# Supplementary Note: Predicted Effects of Sequence Changes in a Minibinder Against a Prevotella DUF4878 Domain-Containing Protein

Target, DUF4878 domain-containing protein from Prevotella: MKQLLYALFLAVLLLSSCSRKKETDHGAVAAEAAKHYYENLISGKYKLFLEGMNLPDKLPRSYESQMLKNFEVFIKRQEKEHKGIRQVSVHSAQFRAKDSTANAYLLLHYGDSTTEQVVVPMLKKRGLWYMR
Binder, 93-residue starting sequence: LRRTLRRLRRYLRRRRGRRPREEDREVYEEFIRRLFEAAFDYVEERRRRRGRGVRSAALYIRFMHLRFRLFRAIYFDDDDDEADELLDELEAI

The two are predicted to dock like this:
Amino acid sequence: MKQLLYALFLAVLLLSSCSRKKETDHGAVAAEAAKHYYENLISGKYKLFLEGMNLPDKLPRSYESQMLKNFEVFIKRQEKEHKGIRQVSVHSAQFRAKDSTANAYLLLHYGDSTTEQVVVPMLKKRGLWYMR
Amino acid sequence: LRRTLRRLRRYLRRRRGRRPREEDREVYEEFIRRLFEAAFDYVEERRRRRGRGVRSAALYIRFMHLRFRLFRAIYFDDDDDEADELLDELEAI
């Protein structure tokens, strides 16, 4: 009698686990995208980082050049002050279904063995997550 | 930082009601450049006040995203209400 209850309980737990597999965690998807963009930034791939932003169709070349230079200055500052950003990881995310936005909370791991949490605002546009 | 933000608000008020022009882009790019420089100065001053253990990347990243949204609002979208909201956010930092 008790063995039947355990078998039934285990079967219910297994079914519950399978059901949760179907639901998309939109916040986790957004945070993974933000992490990927910031991996480009810390690797010096500044144009790829810029392309992760919610850009207008035509971006003036002078503004693009300014942004790419600003990213480089920021990264060089982190190299001097913290021995660089060596790794980015996902801490958490906060999804808003109302407007398909999210806040991605990332951890920056510095070469001096310290960490810092940062917030990256995200927007889903045409099925893809961009920094907004 | 505040001085740059006040000058940008003044420029936006003078421009209000006319279409953006090519010389407006150059003016906005100069303001955006000055905001980037002012953000470095602000973060460095805050580090001095709060002590040597304060990390500044979160502030730079917040400034970077707000600055991008601001440029988009004022130049591409011509959205004065969004621009005013973003300027308020920048002043609140």
């Amino acid at each position: 009698m008790k063995q039947l209850l355990y078998a039934l309980f285990l079967a219910v737990l297994l079914l519950s686990s399978c059901s949760r597999k179907k639901e998309t965690d939109h916040g986790a998807v957004a945070a993974e995208a933000a992490k990927h963009y910031y991996e480009n930034l810390i690797s010096g791939k500044y144009k790829l980082f810029l392309e992760g932003m919610n850009l207008p169709d035509k971006l003036p070349r002078s503004y693009e050049s300014q942004m790419l230079k600003n990213f480089e200055v920021f990264i060089k500052r982190q190299e001097k002050e913290h021995k660089g950003i060596r790794q980015v990881s996902v801490h958490s995310a906060q999804f808003r279904a109302k407007d398909s936005t999210a806040n991605a909370y990332l951890l920056l791991h510095y070469g001096d063995s310290t960490t810092e949490q940062v917030v990256v605002p995200m927007l889903k546009k045409r099925g893809l997550w961009y920094m907004r | 930082l505040r001085r740059t933000l006040r000058r940008l608000r003044r420029y936006l008020r003078r421009r209000r009601g006319r279409r953006p022009r090519e010389e407006d882009r150059e003016v906005y790019e100069e303001f955006i450049r000055r905001l980037f420089e002012a953000a470095f100065d602000y973060v460095e001053e805050r580090r001095r006040r709060r002590g040597r253990g304060v990390r500044s990347a979160a502030l730079y990243i917040r400034f970077m995203h707000l600055r991008f949204r601001l440029f988009r609002a004022i130049y591409f979208d011509d959205d004065d209400d969004e621009a005013d909201e973003l300027l308020d956010e920048l002043e609140a930092i």

All structures and effects described here were computed; none has been checked at the bench.

## Helix 3 of the binder, facing Tyr63 and Met53 of the target

Logged F71I. Predicted affinity for the target: worsened. Binder Phe71, on helix 3, packed against target Tyr63, and Ile71 still did. The likely cost was the aromatic ring, since isoleucine offers Tyr63 a smaller, non-aromatic surface. On helix 2, binder Arg25 and Glu29 also lost their hydrogen bonds to target Ser62. The parent sequence stayed as it was.

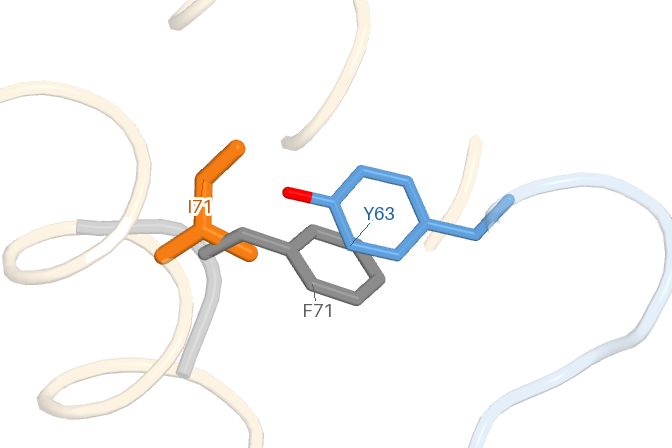
F71I in the binder, with the old side chain in gray, the new one in orange and target residue Tyr63 in blue. The close-ups each come from a single predicted structure, whose polar contacts are dashed; the text goes by what most predictions agree on, which may be fewer bonds.

The model suggested that M64I/H65F/R67N left affinity for the target higher than before. Binder His65 had hydrogen-bonded to target Tyr38 and touched Pro121 and Met131; Phe65 packed instead on Phe49, Met53 and Met131. Ile64 kept only Phe71 of Met64's three partners, and Asn67 gave up Arg67's hydrogen bond to Asn70. A nonpolar ring at 65 plausibly suits that nonpolar patch, but the three swaps were not separated. This mutant became the parent sequence.

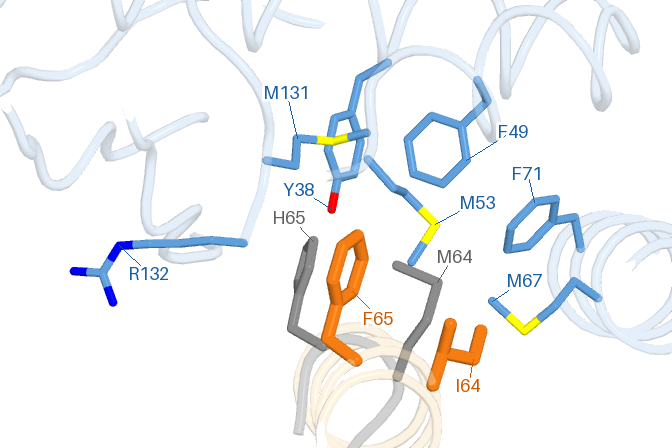
M64I and H65F in the binder, with target residues Tyr38, Phe49, Met53, Met67, Phe71, Met131 and Arg132.

Upon R55T/F65I/F71Y, the complex with the target was predicted to form far less readily. Ile65 lost Phe65's packing on target Phe49, Met53 and Met131, leaving only slight contact with Met53 and Arg132. Tyr71 kept Tyr63 but lost Pro60. In the loop before helix 3, Thr55 still met Glu116, now with a hydrogen bond. The emptied contacts at 65 are a plausible cause, though the swaps came together. The parent sequence was retained.

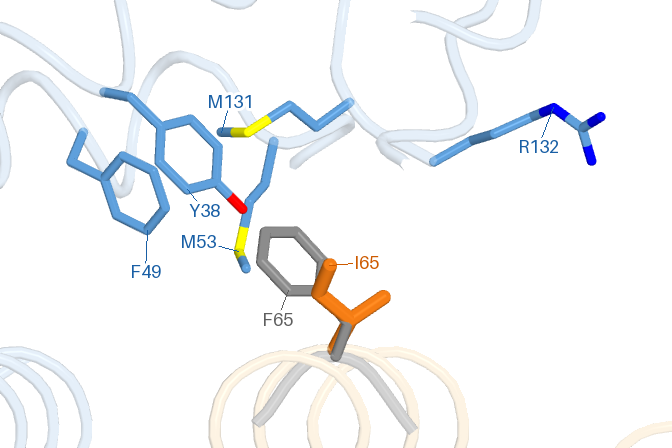
F65I in the binder, with target residues Tyr38, Phe49, Met53, Met131 and Arg132.

## The binder loop beside Glu116 and His82 of the target

On this prediction, V54S would make binding no different. Binder Val54, in the loop between helices 2 and 3, only grazed target Glu116, and Ser54 only grazed His82. Neighboring Ser56 picked up a hydrogen bond to target Glu81. A side chain with so little contact probably had little to lose. The parent sequence did not change.

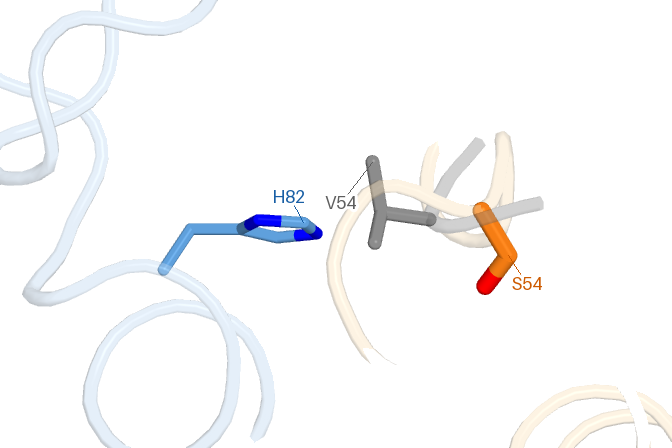
V54S in the binder loop, with target residue His82.

When S56E was put into the binder, predicted affinity for the target held. Ser56 had made only slight contact with target Gln78, His82 and Glu116. Glu56 formed a salt bridge with Arg77, and its backbone hydrogen-bonded to Glu116. Binder Arg72, on helix 3, also gained a hydrogen bond to the backbone of Leu55. These additions would have suggested a gain, so the contacts do not explain the result. The parent sequence was kept.

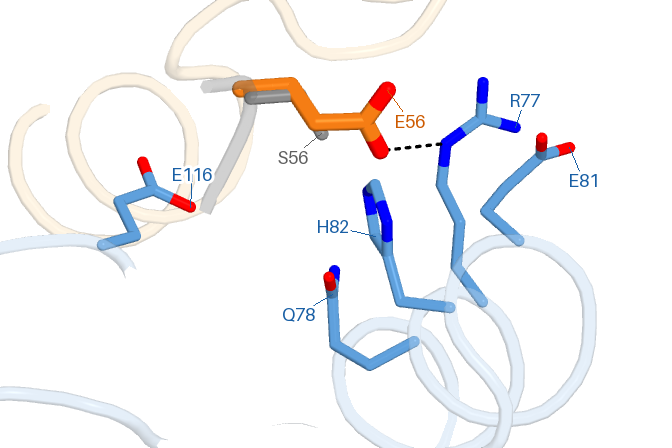
S56E in the binder loop, with target residues Arg77, Gln78, Glu81, His82 and Glu116.

## Helices 2 and 3 of the binder, around Tyr63 and Phe74 of the target

Logged I32V. Predicted affinity for the target: maintained. Binder Ile32, on helix 2, packed on target Tyr63, and so did Val32. The two side chains are both nonpolar and differ little in size, which may be why the swap was tolerated. Elsewhere, binder Arg55 gained a hydrogen bond to Thr114 while Tyr75 lost Pro60. The parent sequence stood.

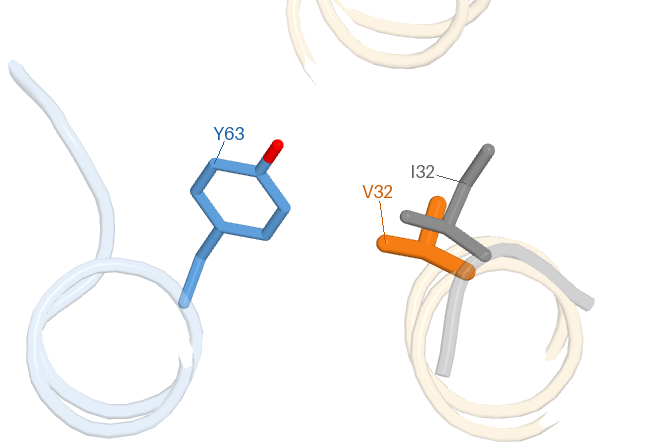
I32V on helix 2 of the binder, with target residue Tyr63.

The model suggested that R69K left affinity for the target where it was. Binder Arg69, on helix 3, lay at the edge of target Arg132 with minimal contact, and Lys69 did the same. The swap preserved the positive charge, so little of the chemistry changed. Binder Ile61 lost its packing on target Val118, without visible cost. The parent sequence was not replaced.

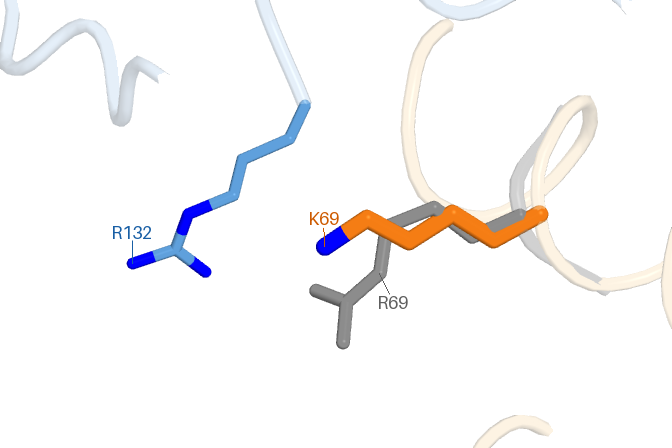
R69K on helix 3 of the binder, with target residue Arg132.

Upon Y60L, the complex with the target was predicted to form as readily as before. Binder Tyr60, on helix 3, packed on target Phe74 and Arg77 and hydrogen-bonded to Arg77. Leu60 kept only the packing on Phe74. That shared nonpolar contact may be the part that matters here, with the Arg77 contacts adding little. The parent sequence remained in place.

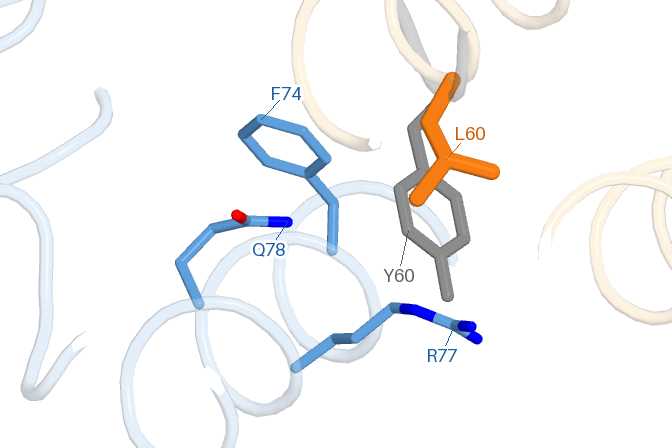
Y60L on helix 3 of the binder, with target residues Phe74, Arg77 and Gln78.

On this prediction, F40R/I64W/F68Y would make binding no different. On helix 2, Arg40 lost Phe40's packing on target Asn70 and Val73 and its backbone hydrogen bond to Arg77. On helix 3, Trp64 reached Leu41, Phe49, Phe71 and Phe74, where Ile64 had touched only Phe71. Tyr68 kept most of Phe68's packing and hydrogen-bonded to the backbone of Asn54. Gains at 64 and 68 may have offset the loss at 40, but the trio hides each share. The parent sequence was unchanged.

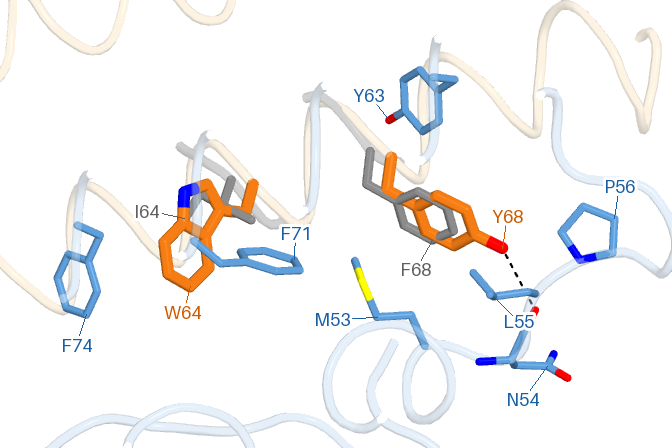
I64W and F68Y on helix 3 of the binder, with target residues Met53, Asn54, Leu55, Pro56, Tyr63, Phe71 and Phe74.

When I32F/I61L/F65W was put into the binder, predicted affinity for the target held. Phe32 still packed on target Tyr63, and Leu61 kept all of Ile61's partners: Tyr38, Phe74 and Val118. Trp65 held Met53 and Met131 but exchanged Phe49 for Arg132. Each swap replaced one bulky nonpolar or aromatic side chain with another, which may be why little changed overall. The parent sequence carried on.

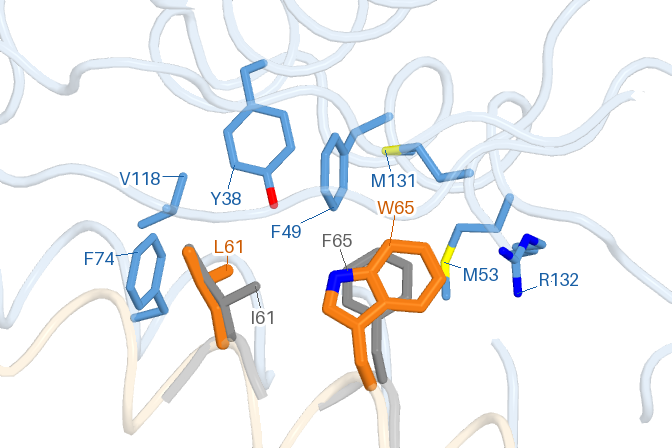
I61L and F65W on helix 3 of the binder, with target residues Tyr38, Phe49, Met53, Phe74, Val118, Met131 and Arg132.

## The binder loop and the far end of helix 3

Logged R33H/S56R/F76L. Predicted affinity for the target: worsened. On helix 2, His33 kept Arg33's packing on target Gln66 and added a hydrogen bond. Arg56 packed on His82, and its backbone hydrogen-bonded to Glu116. Near the end of helix 3, Leu76 kept Pro56 but lost Lys58, Leu59 and Pro60. Losing the larger aromatic surface at 76 may have contributed; the data cannot assign blame. The parent sequence was kept.

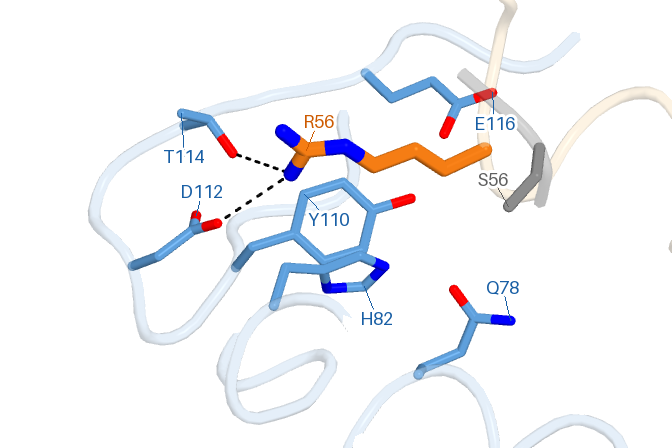
S56R in the binder loop, with target residues Gln78, His82, Tyr110, Asp112, Thr114 and Glu116.

The model suggested that R55D left affinity for the target where it was. Binder Arg55 packed on target Glu116, whereas Asp55 placed a like negative charge near it. Repulsion would be expected to hurt, so the contacts do not account for this result. The parent sequence held its place.

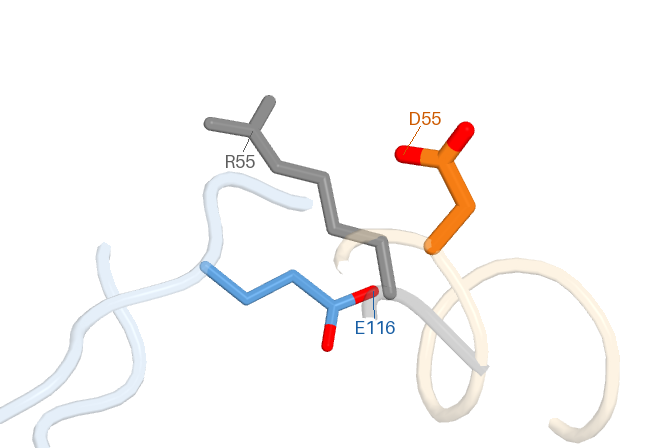
R55D in the binder loop, with target residue Glu116.

## Helix 2 of the binder at Tyr63, with helix 3 alongside

Upon I32L, the complex with the target was predicted to form more readily. Leu32 packed on target Tyr63 just as Ile32 had, so the direct contact does not explain the gain. The surroundings shifted: binder Arg25 gained packing on Pro60 and a hydrogen bond to Ser62, and Glu29 gained packing on Tyr63, while Ile61, Phe68 and Tyr75 each lost a contact. The differently branched leucine may simply have let helix 2 settle better. This mutant became the parent sequence.

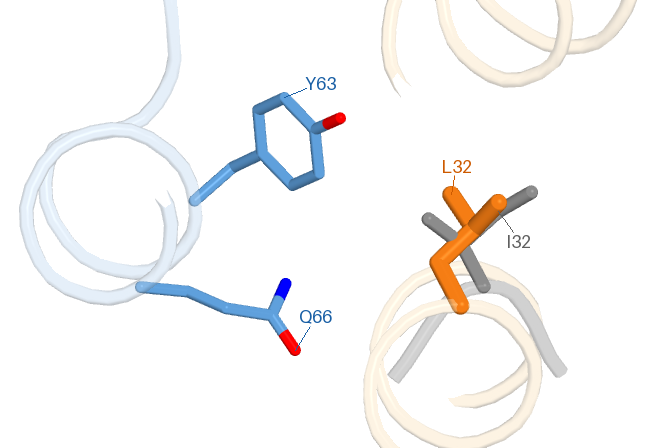
I32L on helix 2 of the binder, with target residues Tyr63 and Gln66.

On this prediction, N67Q/R72E/F76H would make binding far weaker. All three positions lie on helix 3. Asn67 had hydrogen-bonded to target Tyr63 through both backbone and side chain; Gln67 only skimmed it. Glu72 lost Arg72's hydrogen bond to the backbone of Asn54. His76 kept Pro56 but lost Lys58, Leu59 and Pro60. Lost hydrogen bonds and lost nonpolar packing probably both counted, in unknown proportion. The parent sequence was retained.

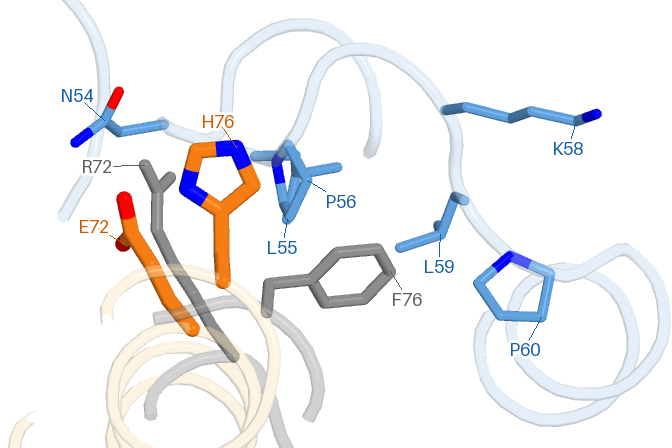
R72E and F76H on helix 3 of the binder, with target residues Asn54, Leu55, Pro56, Lys58, Leu59 and Pro60.

When R33H/S56N/I64V was put into the binder, predicted affinity for the target fell sharply. His33 still packed on target Gln66. Asn56 lost Ser56's hydrogen bond to Glu81, and the smaller Val64 kept Phe71 but lost Phe74. Binder Arg25 and Glu29 also dropped their contacts with Pro60, Ser62 and Tyr63, apart from Glu29's bond to Ser62. The listed losses seem modest for so large a fall, and no single swap can be blamed. The parent sequence stayed.

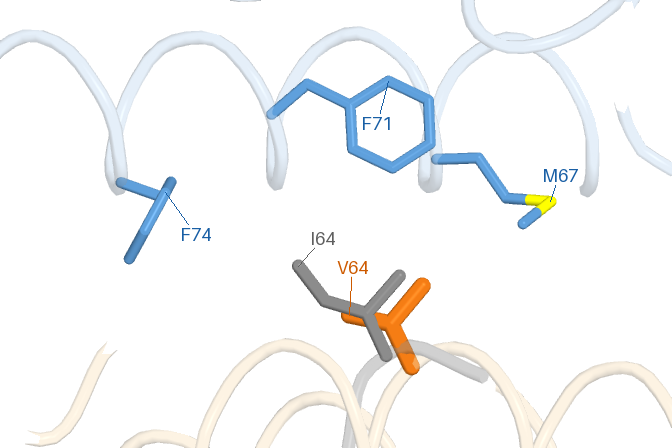
I64V on helix 3 of the binder, with target residues Met67, Phe71 and Phe74.

Logged E29M/L32F/F65I. Predicted affinity for the target: worsened. On helix 2, Met29 gave up Glu29's hydrogen bond to target Ser62, kept Tyr63 and gained a backbone hydrogen bond to Gln66. Phe32 still packed on Tyr63. On helix 3, Ile65 lost Phe49, Met53 and Met131. As that ring's partners are nonpolar, its removal is a reasonable suspect, though not an isolated one. The parent sequence was not displaced.

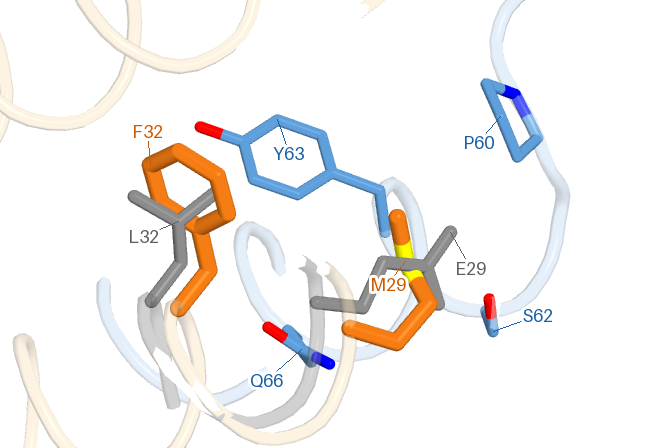
E29M and L32F on helix 2 of the binder, with target residues Pro60, Ser62, Tyr63 and Gln66.

The model suggested that E29L left affinity for the target higher than before. Glu29 had hydrogen-bonded to target Ser62 and packed on Tyr63. Leu29 gave up that bond, kept Tyr63 and added Pro60. A nonpolar side chain probably suits these two neighbors better than a charged one. Binder Phe36 also gained Tyr63, although Arg25 lost both Pro60 and Ser62. This mutant became the parent sequence.

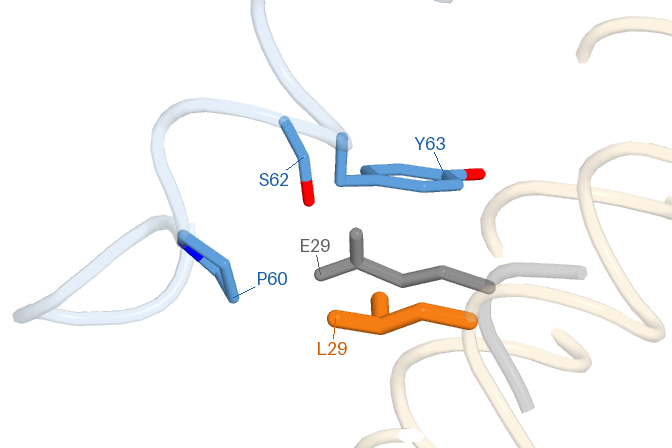
E29L on helix 2 of the binder, with target residues Pro60, Ser62 and Tyr63.

## The loop, then the core of helices 2 and 3

Upon R55N, the complex with the target was predicted to form as readily as before. Arg55 had packed on target His82, Tyr110 and Glu116, with a salt bridge to Asp112 and a hydrogen bond to Thr114. Asn55 kept only Glu116 and hydrogen-bonded to the backbone of Thr115. So many contacts lost at no predicted cost suggests that they contributed little. The parent sequence stood.

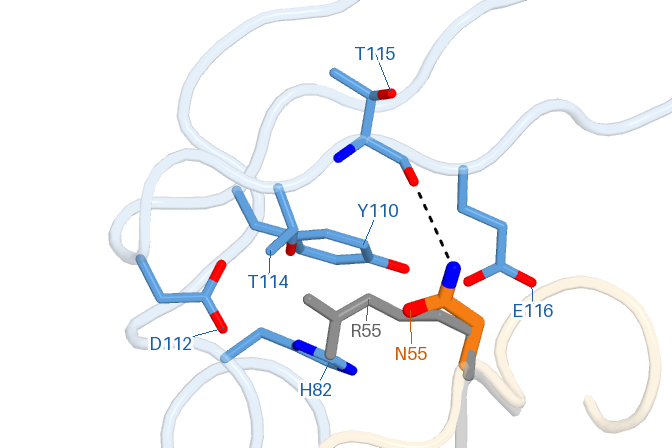
R55N in the binder loop, with target residues His82, Tyr110, Asp112, Thr114, Thr115 and Glu116.

On this prediction, F36Y/N67W/F71V would make binding far weaker. On helix 2, Tyr36 kept Asn70 and hydrogen-bonded to its backbone, but lost target Tyr63, Gln66 and Met67. On helix 3, Trp67 packed on Gln66, Met67 and Asn70 in place of Asn67's hydrogen bonds to Tyr63. Val71 kept Tyr63 but lost Leu59 and Pro60. The smaller, non-aromatic Val71 is one plausible contributor among three. The parent sequence was kept.

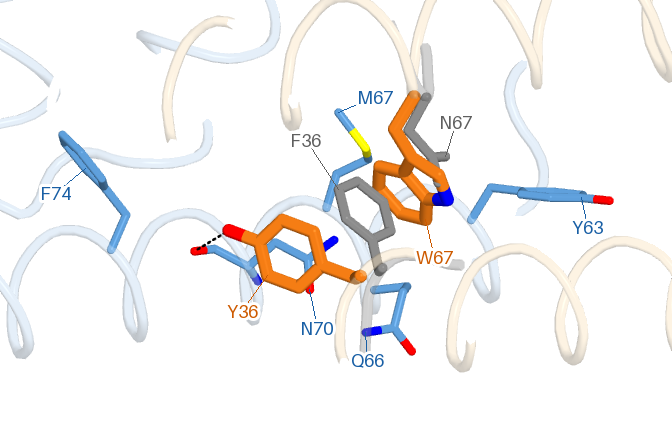
F36Y and N67W in the binder, with target residues Tyr63, Gln66, Met67, Asn70 and Phe74.

## The overall best sequence

The best design was the E29L mutant, which differs from the start by E29L, I32L, M64I, H65F and R67N. It was predicted to bind far better than the starting sequence.

Binder, final sequence: LRRTLRRLRRYLRRRRGRRPREEDREVYLEFLRRLFEAAFDYVEERRRRRGRGVRSAALYIRFIFLNFRLFRAIYFDDDDDEADELLDELEAI

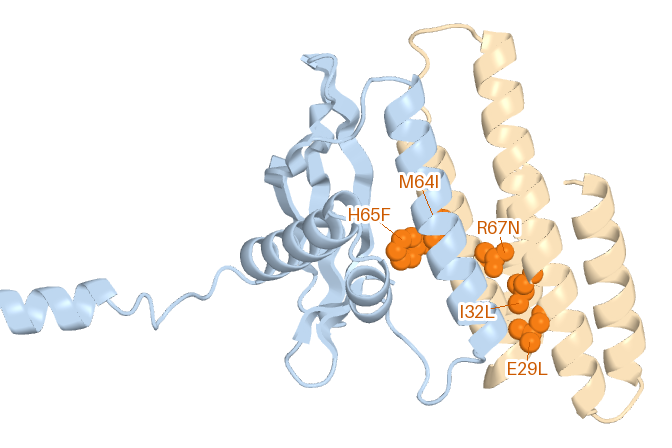
The whole final complex, with the target in pale blue, the binder in pale orange and the side chains that differ from the start shown as orange spheres.

## What this target wants from a binder

The predictions favor a largely nonpolar face built from helices 2 and 3. On helix 2, leucine was favored at 29, beside target Pro60 and Tyr63, and at 32, against Tyr63. Both gains came from single swaps. Methionine at 29 and phenylalanine at 32 appeared together in a weaker mutant, which settles neither.

On helix 3, phenylalanine at 71 has the clearest support: isoleucine alone weakened predicted binding, and tyrosine and valine appeared only in much weaker combinations. Position 65 appears to want a large aromatic side chain for Phe49, Met53 and Met131. Phenylalanine arrived with a gain and tryptophan was tolerated in company, while both mutants carrying isoleucine there lost affinity. Phenylalanine at 36 and 76, asparagine at 67 and arginine at 72 are best kept, with less certainty, because their replacements were tested only in groups. At 64, isoleucine and tryptophan both appeared in acceptable mutants, while valine appeared in a much weaker one.

The loop looks more forgiving. Position 55 accepted aspartate or asparagine alone, position 54 accepted serine, and position 56 accepted glutamate. Lysine at 69 and leucine at 60 were also tolerated. What the predictions advise against is trimming the aromatic surface at 71 and, more tentatively, at 65 and 76, or trading the hydrogen-bonding side chains at 67 and 72 for ones that lose their contacts with Tyr63 and Asn54.